# Fitting an antibody to a nucleotidyltransferase domain

How do you cover greasy side chains when charged ones lie all around them? That was the problem at this site on a nucleotidyltransferase domain-containing protein from Olsenella sp. YH-ols2217, where hydrophobic residues shared the surface with both acids and bases.

The target sequence: MVLTIDRITQAVHSACRGRPVSAAFLFGSYARGEATAESDVDLRIECTGCYRFSDVLDIQEALERELGLSVDVLSKPKRLMAPEFRAALDRDERLICVTQ

The starting antibody Fv: VH: QVQLVQSGGEVKKPGASVKVSCKASGYTINKYSVSWVRQAPGQGLEWMGWILGKRGLTNYEQKFQGRVTMTTDTSTGTAYMELRSLTSDDTAVYYCARPKFKGAVAVFGSAMGVWGQGTTVTVSS VL: DIQLTQSPDSLAVSLGERATINCKSSQSVKLEGMEEDVLAWYQQKPGQPPKLLIYWATSRASGVPDRFSGSGSGTDFTLTISSLQAEDVAVYYCQQSFNDTFTFGGGTKVDIK

Numbering runs sequentially along each chain. HC and LC mark the antibody's heavy and light chains, and unmarked residues belong to the target. Every structure and every shift in binding was computed, with no measurement to confirm it.

## Candidate 1

We begin with leucine in place of HC Asn59, which lay against Ala82, and aspartate in place of LC Ser97, which made a backbone hydrogen bond with Lys76.

The pair outperformed the start in silico and became the current lead. Both new residues only grazed those partners, so the contacts left the gain unexplained.

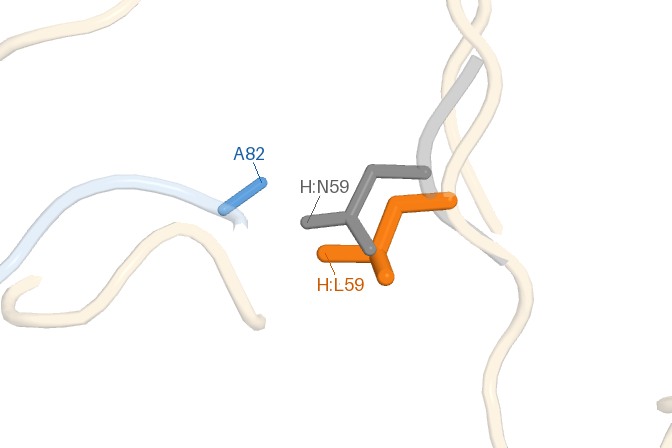
Leucine in place of HC Asn59 near Ala82, with old side chains gray, new ones orange and target residues blue. Dashes in these pictures mark polar contacts in a single prediction; the text goes by what most predictions agree on, which may be fewer bonds.

## Candidate 2

Next came tyrosine in place of HC Phe101, against Leu57; arginine in place of HC Lys102, which bonded to Glu64 and Ser70; and leucine in place of LC Met34, against Tyr51 and Phe53.

The modelled interface improved, and all three were carried forward. HC Arg102 bridged Glu64 and Asp72 and bonded to the Val71 backbone, HC Tyr101 kept Leu57, and LC Leu34 added Arg52. Arginine's broad charged tip may have helped, though no edit was tested alone.

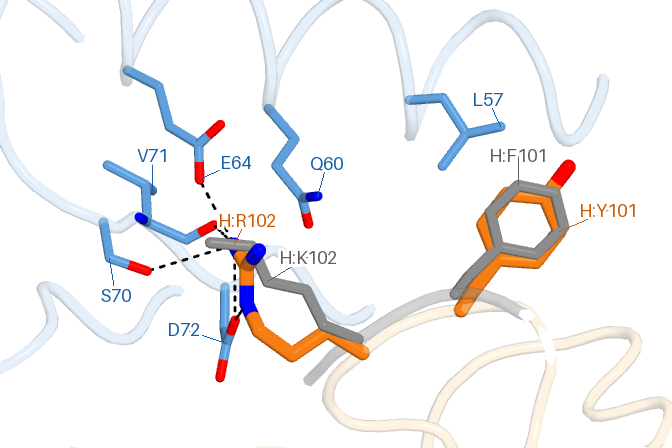
Arginine in place of HC Lys102 and tyrosine in place of HC Phe101, with Leu57, Glu64 and Asp72.

## Candidate 3

This one had aspartate in place of HC Tyr101, beside Leu57, and leucine in place of HC Phe108, which covered Phe53 and Ser75 through Pro77.

It underperformed in silico. Both replacements barely reached the target, suggesting that smaller side chains left hydrophobic surface uncovered.

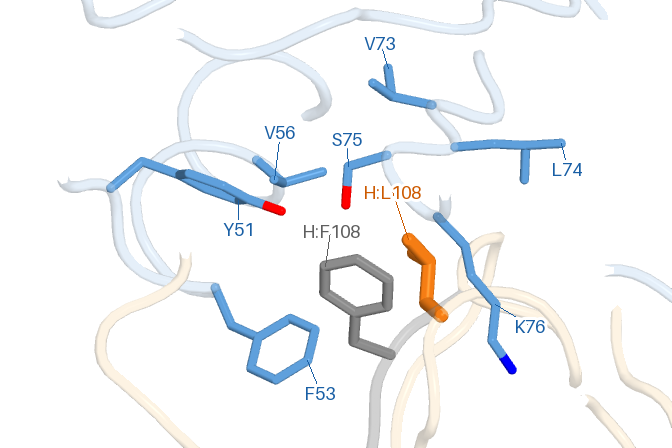
Leucine in place of HC Phe108, near Phe53 and Lys76.

## Candidate 4

Leucine went in place of HC Arg55, which met Phe27, Phe85, Asp42 and Asp72, and tyrosine in place of HC Phe108, on Phe53. With them came valine in place of LC Gly33, backbone-paired with Tyr51, and methionine in place of LC Phe98, on Leu80.

The combination was expected to hurt. HC Tyr108 gained hydrogen bonds and LC Val33 gained packing, but HC Leu55 formed no salt bridges and LC Met98 left Leu80. The losses perhaps outweighed the gains.

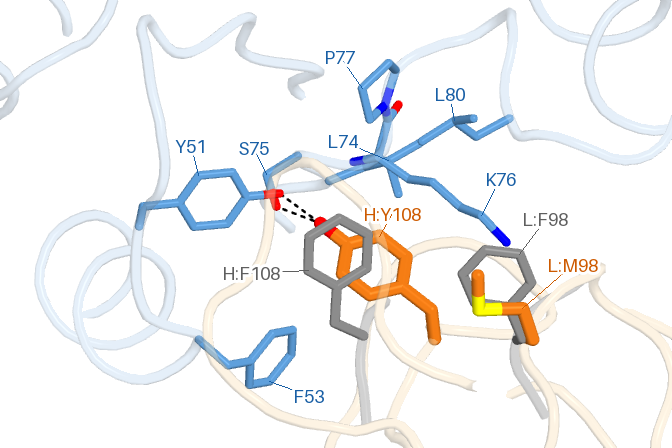
Tyrosine in place of HC Phe108 and methionine in place of LC Phe98, with Tyr51, Phe53 and Leu80.

## Candidate 5

Here glycine stood in place of HC Ala104, which had no steady contact, and serine in place of HC Val107, on Leu74. Tyrosine went in place of both LC Leu31, which grazed Leu80, and LC Phe98, which rested on it.

The modelled interface improved, making this the current lead. LC Tyr31 spread across Phe53, Lys76, Pro77 and Leu80, while HC Phe108 shifted toward Val56, Leu57 and Gln60. The edited HC residues touched little and LC Tyr98 kept the old contacts, so broader aromatic coverage was a plausible, unisolated cause.

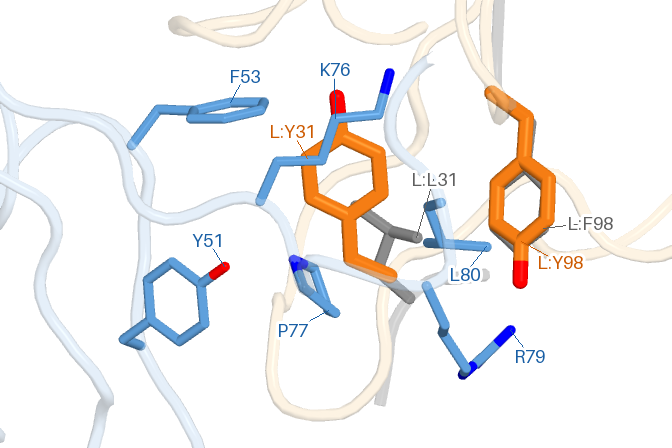
Tyrosine in place of LC Leu31 and LC Phe98, with Phe53, Pro77 and Leu80.

## Candidate 6

Now consider methionine in place of LC Leu34, which spanned Tyr51 through Phe53, with glycine in place of LC Asp97 and tryptophan in place of LC Tyr98, both backbone partners of Lys76.

This candidate underperformed badly in silico. LC Met34 kept its neighbors, but both bonds to Lys76 vanished. Flexible glycine or bulky tryptophan may have disturbed that loop.

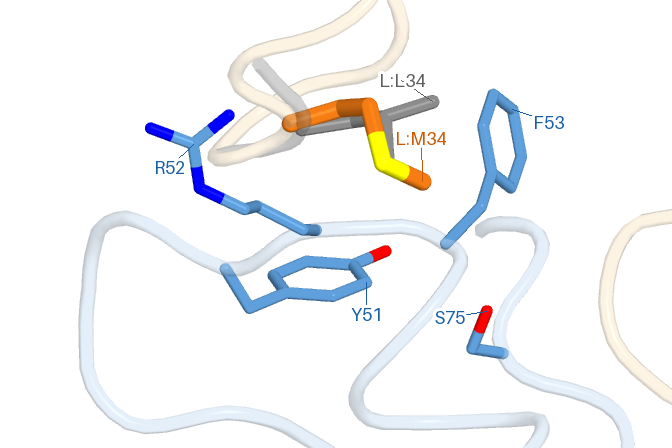
Methionine in place of LC Leu34, with Tyr51, Arg52 and Phe53.

## Candidate 7

Phenylalanine went in place of HC Arg55, by Phe27, Phe85 and Asp42, and lysine in place of HC Arg102, by Glu64 and Asp72. Glutamine went in place of LC Glu36, on Arg52 and Phe53, and valine in place of LC Tyr98, on Leu80.

In silico it was about even, so the current lead stayed. HC Lys102 held both acids and LC Gln36 kept its contacts, suggesting that they were adequate substitutes. The Asp42 bridge and some Leu80 packing disappeared without evident net cost.

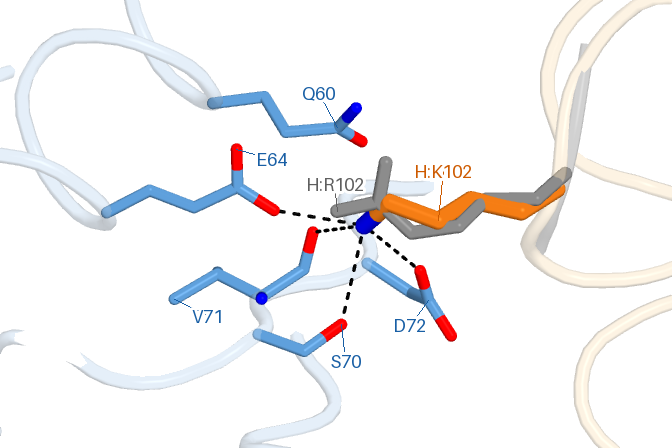
Lysine in place of HC Arg102, with Glu64, Val71 and Asp72.

## Candidate 8

This candidate put leucine in place of HC Tyr101, on Leu57; tyrosine in place of HC Ser107, near Leu74; arginine in place of HC Gly109, near Phe53; and histidine in place of LC Leu34, on Tyr51 through Phe53.

The modelled interface deteriorated sharply. Although HC Tyr107 reached Phe53 and LC His34 bonded to Ser75, HC Arg109 sat close to Lys76. Repulsion between those positive charges probably contributed.

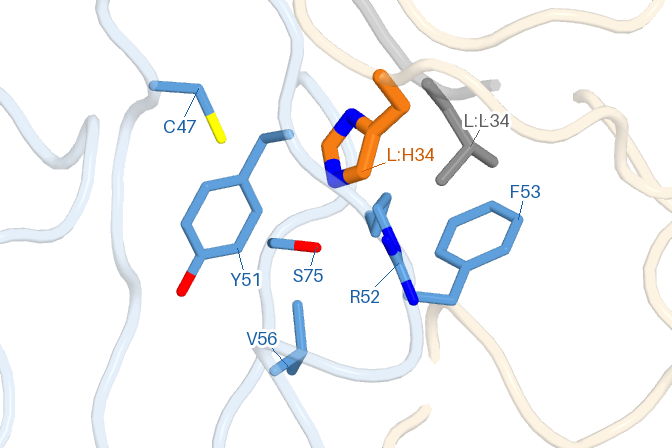
Histidine in place of LC Leu34, with Tyr51, Phe53 and Ser75.

## Candidate 9

Then came lysine in place of HC Leu57, on Glu84 and Phe85; tryptophan in place of LC Glu36, on Arg52 and Phe53; and glycine in place of LC Asp97, bonded to Lys76.

These edits were expected to hurt severely. The antibody could not be placed reliably, so no contacts explained why, though LC Gly97 had now featured in two large setbacks.

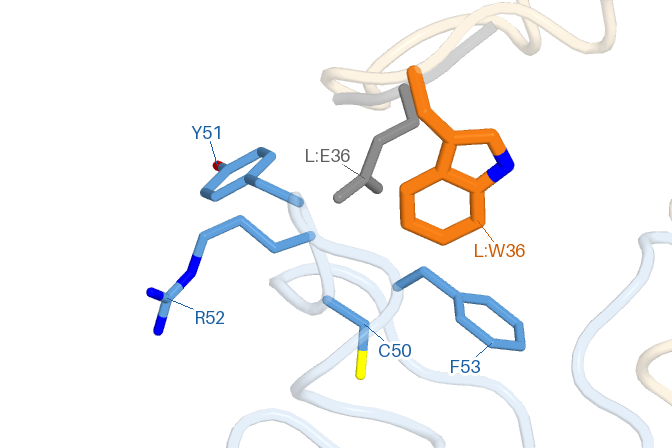
Tryptophan in place of LC Glu36, with Arg52 and Phe53.

## Candidate 10

What about aspartate in place of both LC Glu32, which brushed Tyr51, and LC Glu36, against Arg52 and Phe53?

The modelled interface held about level, and neither edit was kept. The shorter acids formed salt bridges with Arg79 and Arg52, respectively, perhaps too exposed to water to add much.

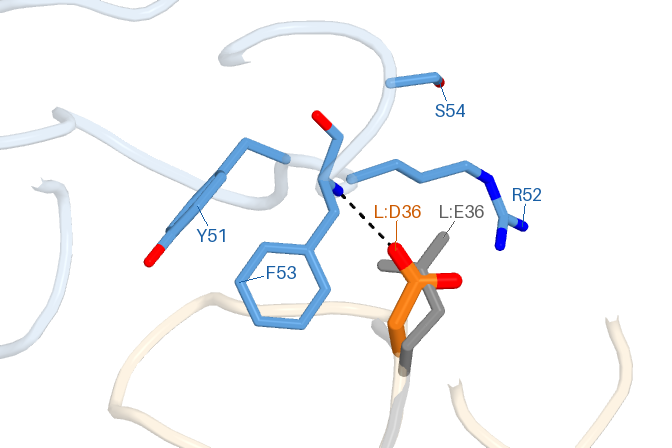
Aspartate in place of LC Glu36, with Arg52 and Phe53.

## Candidate 11

Histidine went in place of HC Lys54, which bridged Asp40, Asp42 and Asp72, and isoleucine in place of HC Leu59, near Ala82. Tryptophan went in place of LC Tyr31, on Phe53 and Pro77, and lysine in place of LC Asn99, on Leu80.

No clear change was expected, and the current lead remained. HC His54 lost the bridges, but HC Ile59 packed against Ala82, LC Trp31 added Ser75, and LC Lys99 made a backbone bond with Lys76. Gains and losses may have cancelled.

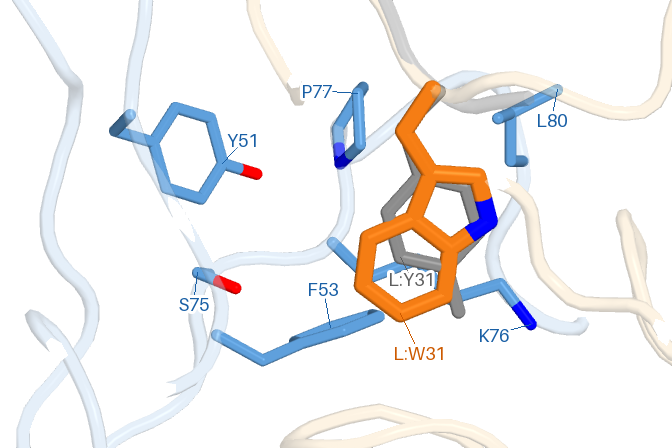
Tryptophan in place of LC Tyr31, with Phe53, Ser75 and Pro77.

## Candidate 12

Serine in place of HC Gly103, which skimmed Asp72 and Leu74, accompanied aspartate in place of LC Glu36, on Arg52 and Phe53.

This roughly matched the current lead in silico and was set aside. HC Ser103 stayed peripheral, while LC Asp36 kept the bond to Phe53's backbone, apparently doing glutamate's job.

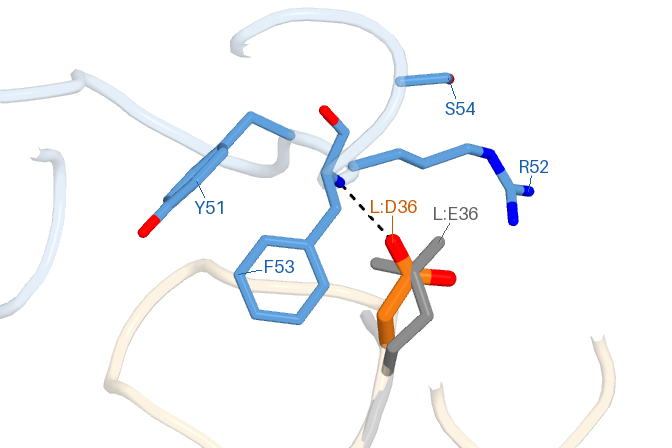
Aspartate in place of LC Glu36, beside Arg52 and Phe53.

## Candidate 13

Next were tyrosine in place of HC Arg55, bridged to Asp42; proline in place of HC Tyr101, on Leu57; and serine in place of HC Ala106, against Leu74, Lys76, Met81 and Phe85.

The modelled interface deteriorated. HC Tyr55 hydrogen-bonded to Asp42, but HC Pro101 lost contact, HC Ser106 barely engaged, and HC Arg102 released Asp72. Proline may have reshaped the loop, and serine may have suited its greasy surroundings poorly.

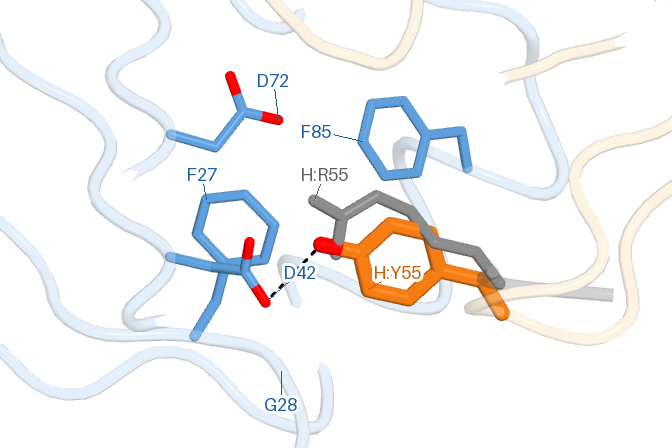
Tyrosine in place of HC Arg55, with Phe27, Asp42 and Phe85.

## Candidate 14

Tyrosine in place of HC Arg55, by Asp42, returned with leucine in place of HC Tyr101, on Leu57, and isoleucine in place of LC Glu35, bridged to Arg52.

The trio was expected to hurt. HC Tyr55 again bonded to Asp42, HC Leu101 only brushed Leu57, and LC Ile35 kept its backbone pairing with Tyr51. Losing two salt bridges and some packing could have accounted for the decline.

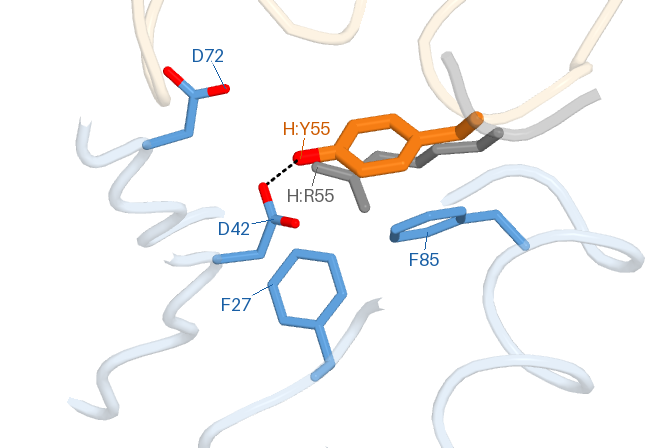
Tyrosine in place of HC Arg55, near Phe27, Asp42 and Asp72.

## Candidate 15

Here we had tyrosine in place of HC Trp50, on Ala82, and valine in place of HC Arg102, which held Glu64, Asp72 and Val71.

The pair underperformed in silico. Both new residues made only glancing contact, and HC Lys54 also lost Asp72. Since lysine had been tolerated at HC 102, the missing charge and reach were likely factors.

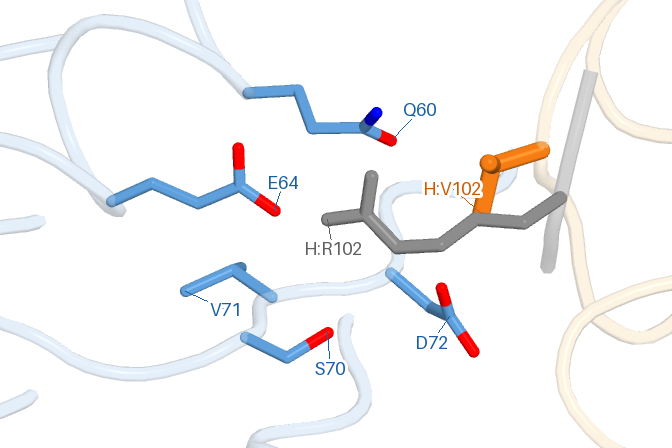
Valine in place of HC Arg102, with Glu64, Val71 and Asp72.

## Candidate 16

Valine went in place of HC Leu57, on Glu84 and Phe85; phenylalanine in place of LC Gly33, paired with Tyr51; and arginine in place of LC Leu34, on Tyr51 through Phe53.

The modelled interface deteriorated. HC Val57 kept its partners, LC Phe33 reached Cys47 through Gly49, and LC Arg34 bonded to Ser75. However, HC Phe108 came off Phe53, so the new contacts may have displaced more useful ones.

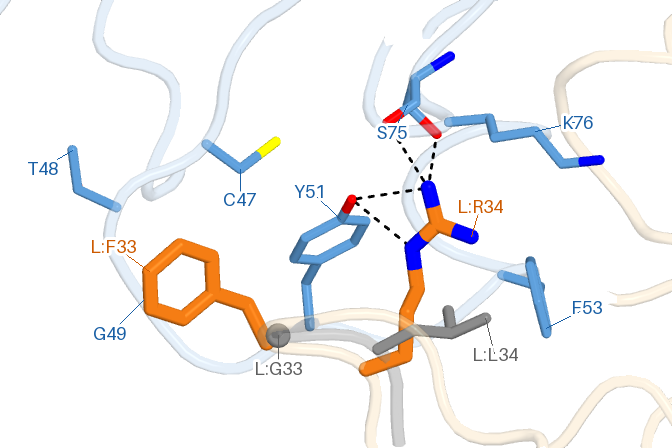
Arginine in place of LC Leu34 and phenylalanine in place of LC Gly33, with Gly49, Tyr51 and Ser75.

## Candidate 17

This candidate paired phenylalanine in place of HC Trp50, on Ala82, with valine in place of LC Leu34, on Tyr51 through Phe53.

Both together were expected to hurt. HC Phe50 had no steady partner and LC Val34 lost Arg52, suggesting that the smaller side chains fell short.

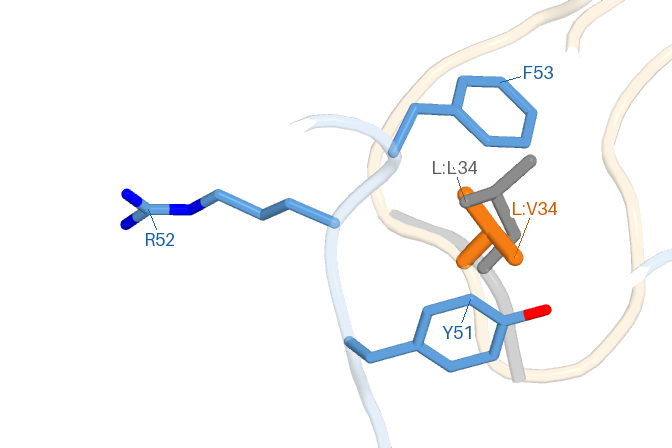
Valine in place of LC Leu34, with Tyr51, Arg52 and Phe53.

## Candidate 18

Isoleucine went in place of HC Lys54, among Asp40, Asp42 and Asp72, and glutamate in place of LC Asp100, which held Lys76, Met81 and Ala82.

It underperformed in silico. LC Glu100 preserved the Lys76 bridge, whereas HC Ile54 lost its bridges. Histidine had lost them too without a net penalty, so compensating edits or histidine's polarity may have made the difference.

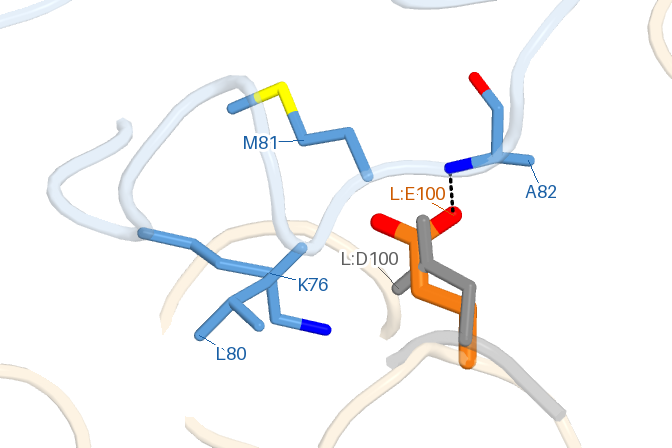
Glutamate in place of LC Asp100, with Lys76, Met81 and Ala82.

## What the target asked for

Candidate 5, which also carried the edits of candidates 1 and 2, was the best overall. It far outperformed the start in silico, with a confidently modelled interface.

Its sequence: VH: QVQLVQSGGEVKKPGASVKVSCKASGYTINKYSVSWVRQAPGQGLEWMGWILGKRGLTLYEQKFQGRVTMTTDTSTGTAYMELRSLTSDDTAVYYCARPKYRGGVASFGSAMGVWGQGTTVTVSS VL: DIQLTQSPDSLAVSLGERATINCKSSQSVKYEGLEEDVLAWYQQKPGQPPKLLIYWATSRASGVPDRFSGSGSGTDFTLTISSLQAEDVAVYYCQQDYNDTFTFGGGTKVDIK

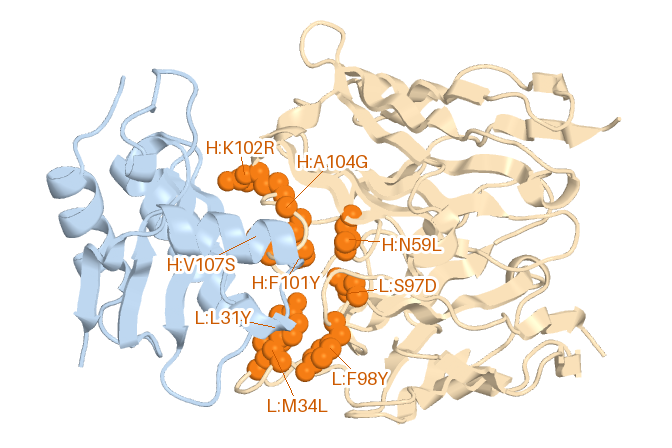
The final complex, with the target pale blue, the antibody pale orange and side chains that differ from the start as orange spheres.

Because edits came in groups, preferences at single positions remained inferences. The predictions favored aromatic rings at HC 101, HC 108 and LC 31 over the surface around Phe53, Leu57 and Pro77. They also favored leucine at LC 34, alanine at HC 106 and tryptophan at HC 50.

Around that packing, they favored a long positive side chain at HC 102 for Glu64 and Asp72, and, less firmly, bases at HC 54 and HC 55 facing the aspartates. Acids at LC 35 and LC 100 met Arg52 and Lys76, while the backbone paired with Tyr51 at LC 33 and LC 35 and held Lys76 at LC 97 and LC 98. LC 36 accepted glutamate, aspartate or glutamine.

The predictions argued against glycine at LC 97, a positive charge at HC 109 beside Lys76, and smaller replacements for the heavy-chain rings. Extra hydrogen bonds or salt bridges alone were no reliable sign of better predicted binding.